# An antibody Fv against a Peptidase M60 domain-containing protein

The binder covers a largely helical surface on a Peptidase M60 domain-containing protein from *Allacma fusca*. An N-terminal helix and the loop that follows it contribute most of this surface, joined by helices from further along the chain. All structures and binding effects described here come from computation, not from measurement.

Target sequence: MTPESYKVAVSEYISTGLDFNYWKSEPFLALMTYVQLQRAYGRTAFKQVFAKYRALPEEERPRNDQQKIDMWMTMFSRTVGEDLSSFLISWGHPVTDEARNSISDLPGSGLSMSDLLNH

Starting Fv: VH: QVQLVQSGSELKKPGASVKVSCKASGYTFTRVTLHWVRQAPGQGLEWMGWIYTLLNLRTYADDFKGRFVFSLDTSVSTAYLQISSLKAEDTAVYYCARIESGFVISEYWGQGTLVTVSS VL: DIVMTQSPLSLPVTPGEPASISCKSSQSLQLRYSSNNMLAWYLQKPGQSPQLLIYWASNLASGVPDRFSGSGSGTDFTLKISRVEAEDVGVYYCKQFRGPPAFGQGTKLEIK

Modelled complex:
């Protein structure tokens, strides 16, 4: 993937108003988001998060899209020990203030969507 | 609630510059795009471009590359449109619009700023 | 570039009667892996800023009366007002936002 391709894809996404349905419908945007996480924290972090999801009691499983988005953020952040809320917000993810506050004890991540644009 | 208040009308001569301000009350760190829209007298709406306020990223529609500059001062939650080398055809109402996209879309529009360019 | 074409450009309506406005795009506004269409409708009342009426082709924006409805997909979209009221006077615009945003020409709704 070329740097120009990243910039075009991100520009089109931003033009939608950072519409999360657009992000979900564009596998390339999801790939870029997850590659940043993998480069920062490794494949082990993903395995640990998936294992935590598998171990969830039924009553704690997310039941709607808002809960899924919030839980992904909080669970990944707790797994890696860094607050990823700013990173996910920079990608246009509609996390709640409540979920952000629940991980505010963690140090902030230095990760940002703009890191893709500075190459 | 988010509210956008724009600067007052301007009367300018050809060749001068103008700087329109758009002040937001509310949060500037949220996932928003701020759009600029032009409406010449008696005409329809024309999209000029956007600024992604969180990352200070900017894009301009083709007809607005050059003399039109978007900027942001996050310390006072204010965006600016600067137009240099003003021409008579720049006479229009200029709107700023904030788009917040999540599971719903909310939009907030400024009241518009009339810029009149005449000799 | 995605071109938006509205019809009619002028729409005189008797109060209490329905109104319908068509918007066509030069390219599909439907998302690849979703039923969402990146199409919005706006009303600009005389002397006012535009206000959002409908987003994603059929979703009512907050505070918009339910006599307004949107339909369509792909390249053909319709805004309907079930019973026109005096406060509905103004210019209606469709806007695509699948790519760099573009507005239709506008439809001026008037009470006759």

Numbering is sequential along each chain, not by an antibody scheme. Binder residues are labelled heavy or light, and unlabelled residues belong to the target. Initially, CDR-H2 covers Ile14, Ser90 and Met113, CDR-H3 reaches Asp19 and Pro94, and CDR-L1 lies along Asn21 to Pro27. Each mutant is made from, and compared with, the best design so far.

## The region around Asp19 and Tyr22

In this binder, heavy p.Ser101Leu / light p.Asn36Asp / light p.Pro101His is predicted to reduce binding sharply. The original residues sit against Asp19, against Asn21 and at the edge of Ser15, respectively. The mutant cannot be placed reliably on the target, so crowding and added negative charge remain only possible explanations.

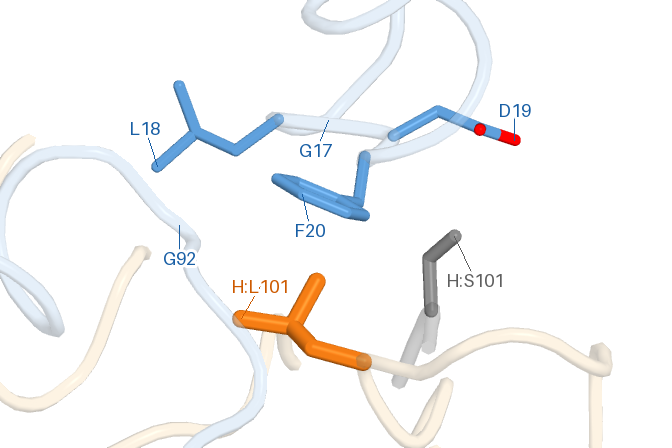
Heavy p.Ser101Leu is shown near Gly17, Leu18 and Asp19, with the old side chain gray, the new one orange and target residues blue. These views use one predicted model apiece and draw its polar contacts as dashes; the text counts only contacts that most of the models share.

The light p.Leu31Val mutant engages the modelled target about as strongly as the starting design. In CDR-L1, leucine touches Asn21, Tyr22 and Ser25, whereas the shorter valine keeps Tyr22 and meets Glu26. Either aliphatic residue appears adequate, and leucine stays for now.

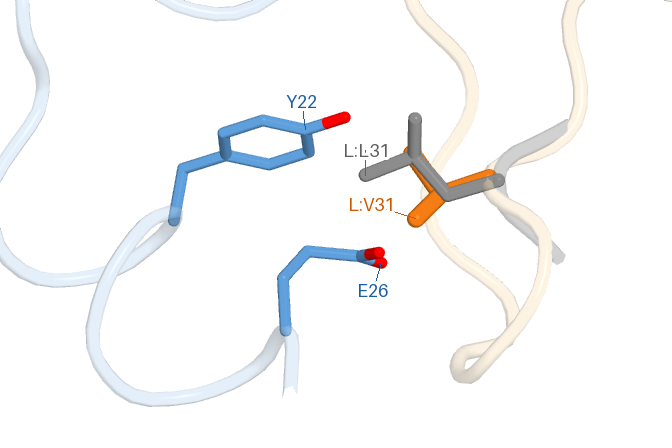
Light p.Leu31Val is shown with Tyr22 and Glu26, the old binder overlaid on the new pose.

Heavy p.Thr53Val likely leaves complex formation unaffected. Neither side chain at this CDR-H2 position makes lasting contact with the target, which may explain why the hydroxyl is dispensable. The replacement is not kept.

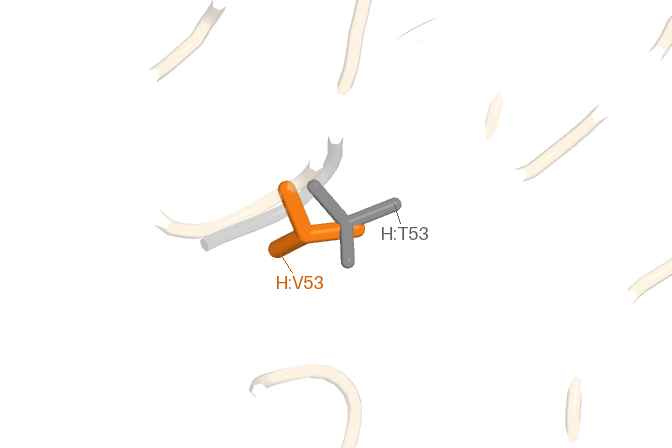
Heavy p.Thr53Val is shown with the old binder overlaid on the new pose and no target residue close enough to draw.

Light p.Leu31Val / p.Asn36Met / p.Ser58Thr boosts predicted binding, and this mutant becomes the best design so far. Light Val31 retains Tyr22, light Met36 lies against Asn21 as asparagine did, and light position 58 remains clear of the target. In CDR-H3, heavy Gly102 gains a backbone hydrogen bond with Phe20, which heavy Phe103 now also touches. Since the valine alone was neutral, the gain presumably involves the other replacements or the combination.

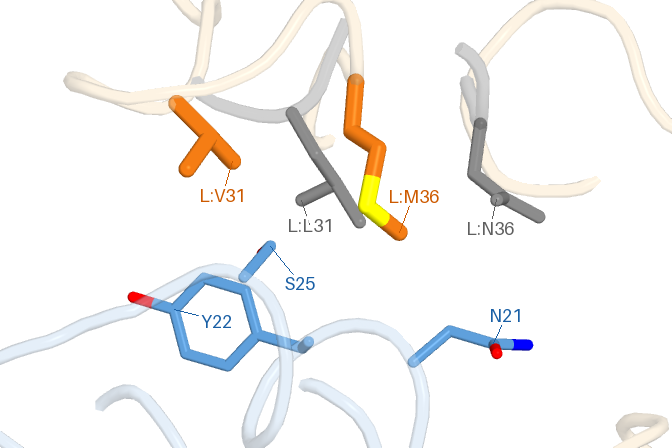
Light p.Leu31Val / p.Asn36Met is shown with Asn21, Tyr22 and Ser25.

## The heavy-chain loops between Ile14 and Met113

The heavy p.Tyr52Val / heavy p.Gly102Met / light p.Trp56Val mutant is predicted to engage the target less strongly than the best design so far. Heavy Tyr52 spans Ile14, Leu18 and Met113 and hydrogen-bonds to the backbone of Ile89 and Ser90, whereas valine reaches only Ile14. Heavy Met102 trades the Phe20 backbone bond for contact with Thr16 and Tyr22. Light Val56 loses the tryptophan's contacts, including its hydrogen bond to Asp19. The pose shifts, and any of these losses could contribute.

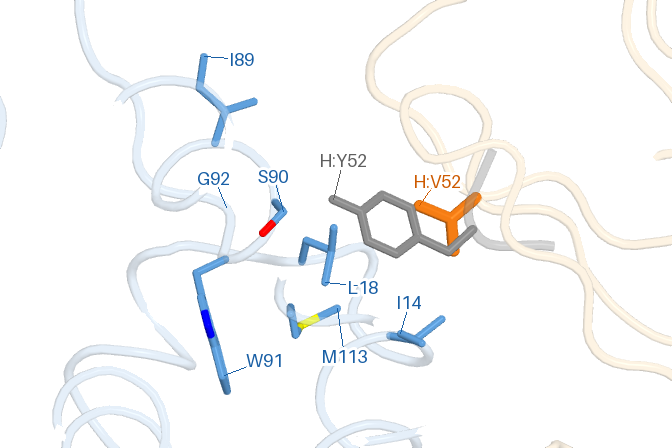
Heavy p.Tyr52Val is shown with Ile14, Leu18, Ile89, Ser90 and Met113.

Heavy p.Leu55Ser likely disfavors complex formation to a large degree. Leucine rests against Ser90 and Met113, while serine only grazes Ser114 and Leu117. Neighboring heavy Tyr52 and heavy Leu54 also lose contact with Ile89. A small polar side chain probably leaves this partly hydrophobic patch uncovered and loosens CDR-H2.

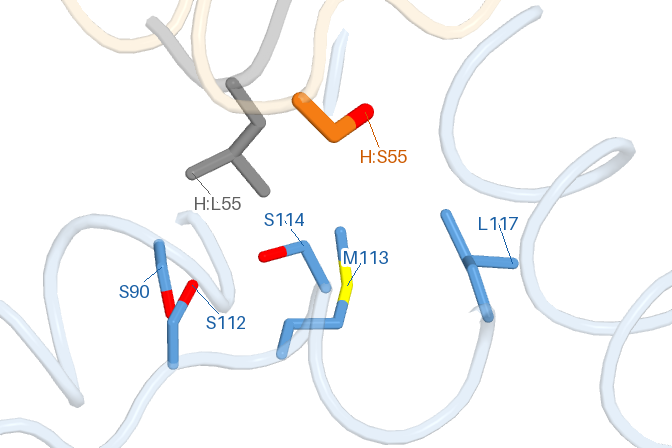
Heavy p.Leu55Ser is shown with Ser90, Met113, Ser114 and Leu117.

Heavy p.Thr30Arg / heavy p.Ser101Ala / light p.Pro101Tyr reduces computed binding. Heavy Arg30 brings a previously uninvolved position into a salt bridge with Asp97, but also near the like charge of Arg100. Heavy Ala101 moves from Leu18 to Gly17 and Asp19, and light Tyr101 hydrogen-bonds to the Ser15 backbone, where proline scarcely reached. Repulsion may outweigh these additions, as may the loss of heavy Trp50's hydrogen bond to Ser15 and light Arg32's salt bridge with Glu26.

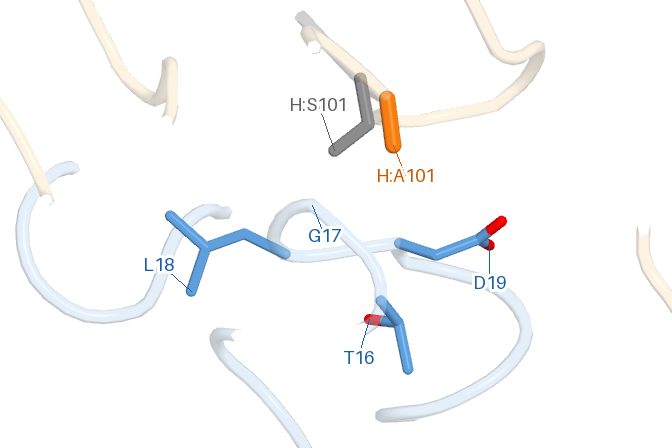
Heavy p.Ser101Ala is shown with Thr16, Gly17, Leu18 and Asp19.

## The stretch from Ser11 to Asp19

The heavy p.Ile105Val / light p.Met38Phe / light p.Gly99Leu mutant is predicted to engage the target more strongly, and all three replacements are carried forward. Heavy Val105 largely withdraws from Asp19, while light Phe38 adds Glu12 to the methionine's contact with Tyr22. In CDR-L3, where glycine made no lasting contact, light Leu99 touches Ser11 and hydrogen-bonds to Glu12 through its backbone. Heavy His35 also gains a bond to the Ser15 backbone. Fuller coverage of this helix is a plausible cause, although no replacement is tested alone.

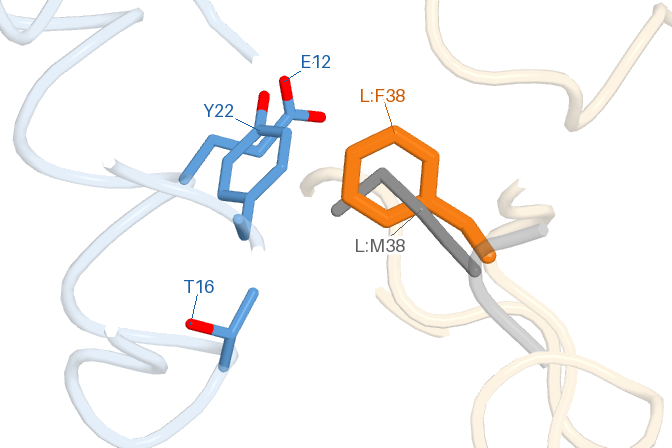
Light p.Met38Phe is shown with Glu12, Thr16 and Tyr22.

Light p.Leu99Phe likely leaves complex formation unaffected. The ring lies against Ser11 and Glu12, but the backbone bond to Glu12 disappears, as does heavy His35's bond to Ser15. New contacts, including light Phe38 with Thr16, may compensate. Leucine is retained.

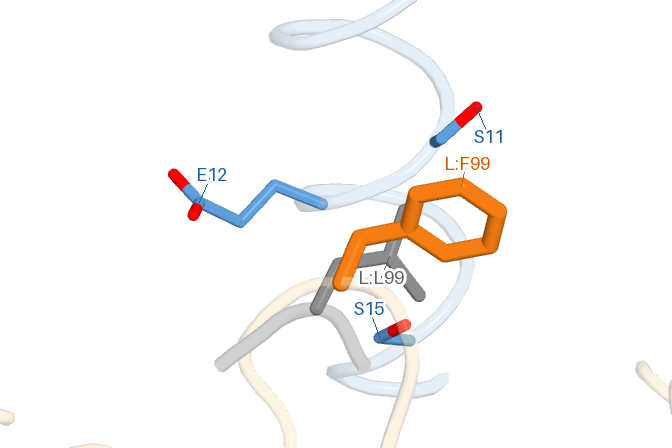
Light p.Leu99Phe is shown with Ser11, Glu12 and Ser15.

Heavy p.Leu57Phe / heavy p.Ser101His / light p.Trp56Lys greatly reduces predicted binding. Beforehand, heavy Leu57 touches Leu117, heavy Ser101 hydrogen-bonds to the backbone of Thr16 and Gly17, and light Trp56 covers Thr16, Asp19 and Tyr22. No dependable pose emerges for the mutant. Histidine may crowd the loop, and lysine, despite complementing Asp19 in charge, lacks the indole's broad face.

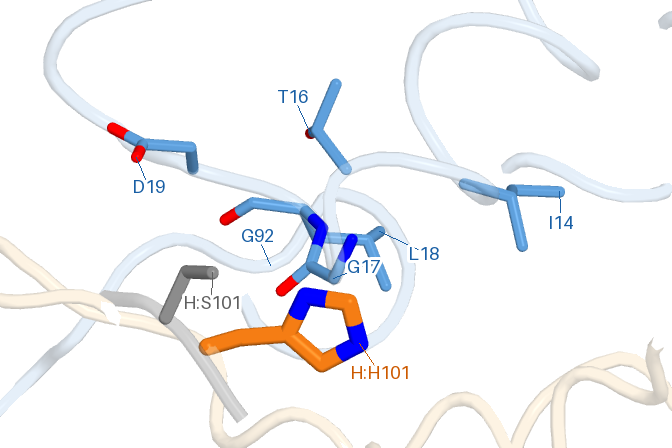
Heavy p.Ser101His is shown near Thr16, Gly17 and Asp19, the mutant overlaid on the earlier design's pose.

## CDR-H2 and its surroundings

The heavy p.Trp50Phe mutant engages the modelled target more strongly and becomes the best design so far. Both rings touch Ser11, Ile14 and Ser15, and the only addition is heavy Leu57 reaching Ser114, so the contacts explain little. The tryptophan had already lost its hydrogen bond to Ser15, and a smaller ring may simply fit the helix more comfortably.

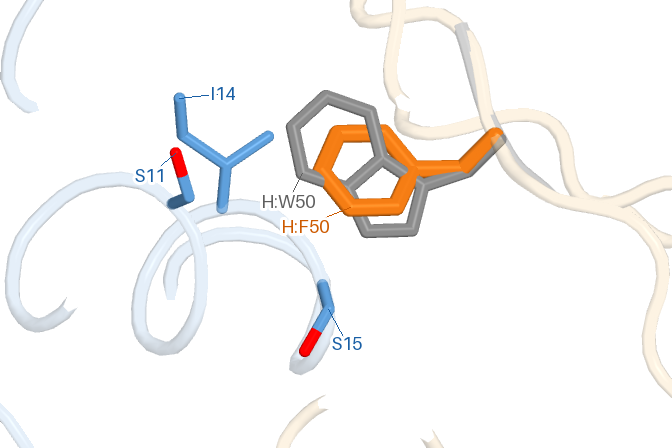
Heavy p.Trp50Phe is shown with Ser11, Ile14 and Ser15.

Heavy p.Tyr52Met likely disfavors complex formation. Methionine keeps Ile14 and Leu18 but loses Met113 and, lacking a hydroxyl, the bond to the Ser90 backbone. Heavy Phe50 also leaves Ser11. Hydrophobicity alone seems insufficient here.

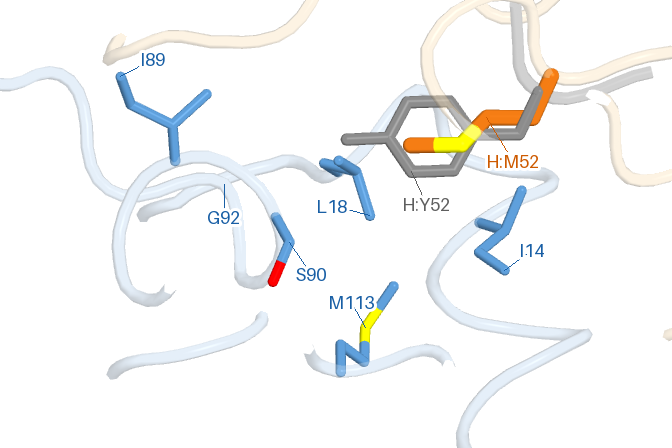
Heavy p.Tyr52Met is shown with Ile14, Leu18, Ser90 and Met113.

Heavy p.Leu55Lys / light p.Tyr33Gln / light p.Phe97His reduces predicted binding. Heavy Lys55 keeps Ser114 but gives up Ser90 and Met113, light Gln33 loses Pro27, and light His97 only brushes the Thr16 that phenylalanine covered. Each replacement puts a more polar group in place of nonpolar packing, and they may share the cost.

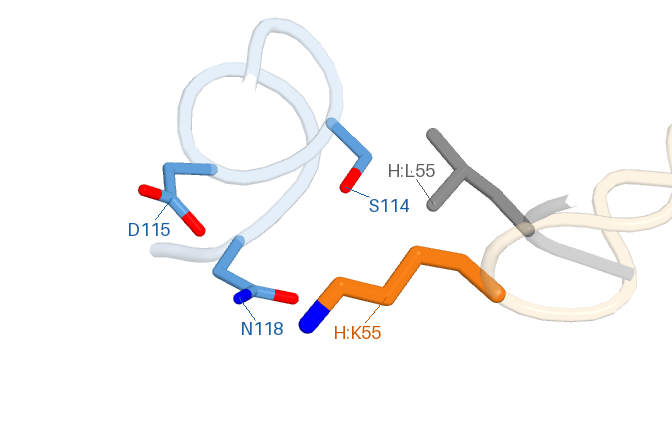
Heavy p.Leu55Lys is shown with Ser114, Asp115 and Asn118, the old binder overlaid on the new pose.

The heavy p.Tyr52Thr mutant is predicted to engage the target less strongly than the best design so far. Like valine, threonine touches only Ile14, and its hydroxyl is apparently too far from Ser90 to bond. Together with the methionine result, this suggests that the site needs both the ring's reach and the hydroxyl at its tip.

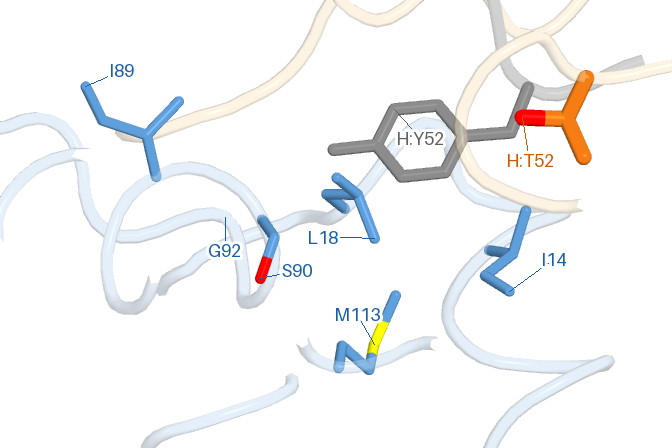
Heavy p.Tyr52Thr is shown with Ile14, Leu18, Ser90 and Met113.

Heavy p.Thr33Ala / heavy p.Leu57Met / light p.Phe38Trp likely disfavors complex formation severely. Heavy Ala33 still touches Ile14 but cannot make threonine's hydrogen bond to its backbone. Heavy Met57 leaves Ser114 and only skims Leu117, while light Trp38 adds Thr16 to Glu12 and Tyr22. The heavy-chain losses could be responsible, although crowding by the tryptophan is also possible.

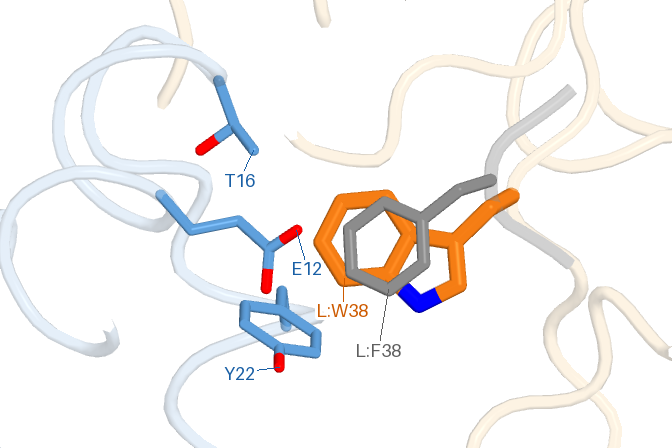
Light p.Phe38Trp is shown with Glu12, Thr16 and Tyr22.

Heavy p.Leu55Ser / heavy p.Ser101Leu / light p.Tyr33His sharply reduces computed binding. Heavy Ser55 again uncovers Ser90 and Met113, and light His33 loses Pro27. Heavy Leu101 lies along Gly17 to Asp19 without the serine's hydrogen bonds. Since heavy p.Leu55Ser was very costly alone, the other replacements need not contribute much.

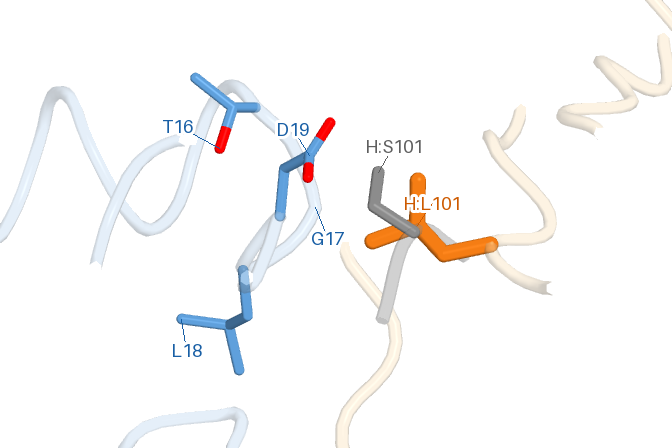
Heavy p.Ser101Leu is shown with Thr16, Gly17, Leu18 and Asp19.

## The interface as a whole

The best design overall carries heavy p.Trp50Phe / p.Ile105Val and light p.Leu31Val / p.Asn36Met / p.Met38Phe / p.Ser58Thr / p.Gly99Leu. It is predicted to bind far better than the starting design, with a confidently modelled interface.

Final Fv: VH: QVQLVQSGSELKKPGASVKVSCKASGYTFTRVTLHWVRQAPGQGLEWMGFIYTLLNLRTYADDFKGRFVFSLDTSVSTAYLQISSLKAEDTAVYYCARIESGFVVSEYWGQGTLVTVSS VL: DIVMTQSPLSLPVTPGEPASISCKSSQSLQVRYSSMNFLAWYLQKPGQSPQLLIYWATNLASGVPDRFSGSGSGTDFTLKISRVEAEDVGVYYCKQFRLPPAFGQGTKLEIK

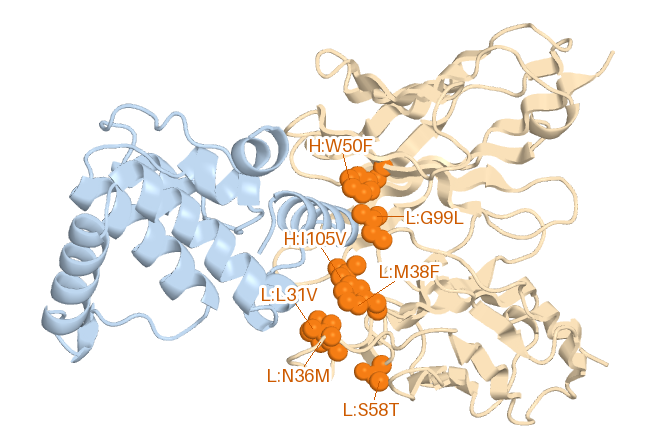
The final complex is shown with the target pale blue, the binder pale orange and side chains that differ from the start as orange spheres.

The predictions most clearly favor three CDR-H2 residues, each supported by single replacements: heavy Phe50 against the Ser11 to Ser15 helix, heavy Tyr52 linking Ile14 and Met113 to the Ser90 backbone, and heavy Leu55 over Ser90 and Met113.

Combined replacements give less certain support to heavy Thr33, Ser101 and Gly102, which hydrogen-bond to the target backbone between Ile14 and Phe20, and to heavy Leu57 against Leu117. In the light chain, they point to aromatic residues at positions 33, 38, 56 and 97, covering Pro27, Tyr22, Asp19 and Thr16, and to methionine at 36. Light position 31 accepts leucine or valine, and light position 99 leucine or phenylalanine.

The predictions argue against shortening heavy Tyr52, placing polar residues at heavy position 55 and, more tentatively, enlarging heavy Ser101 or adding positive charge near the target's Arg100.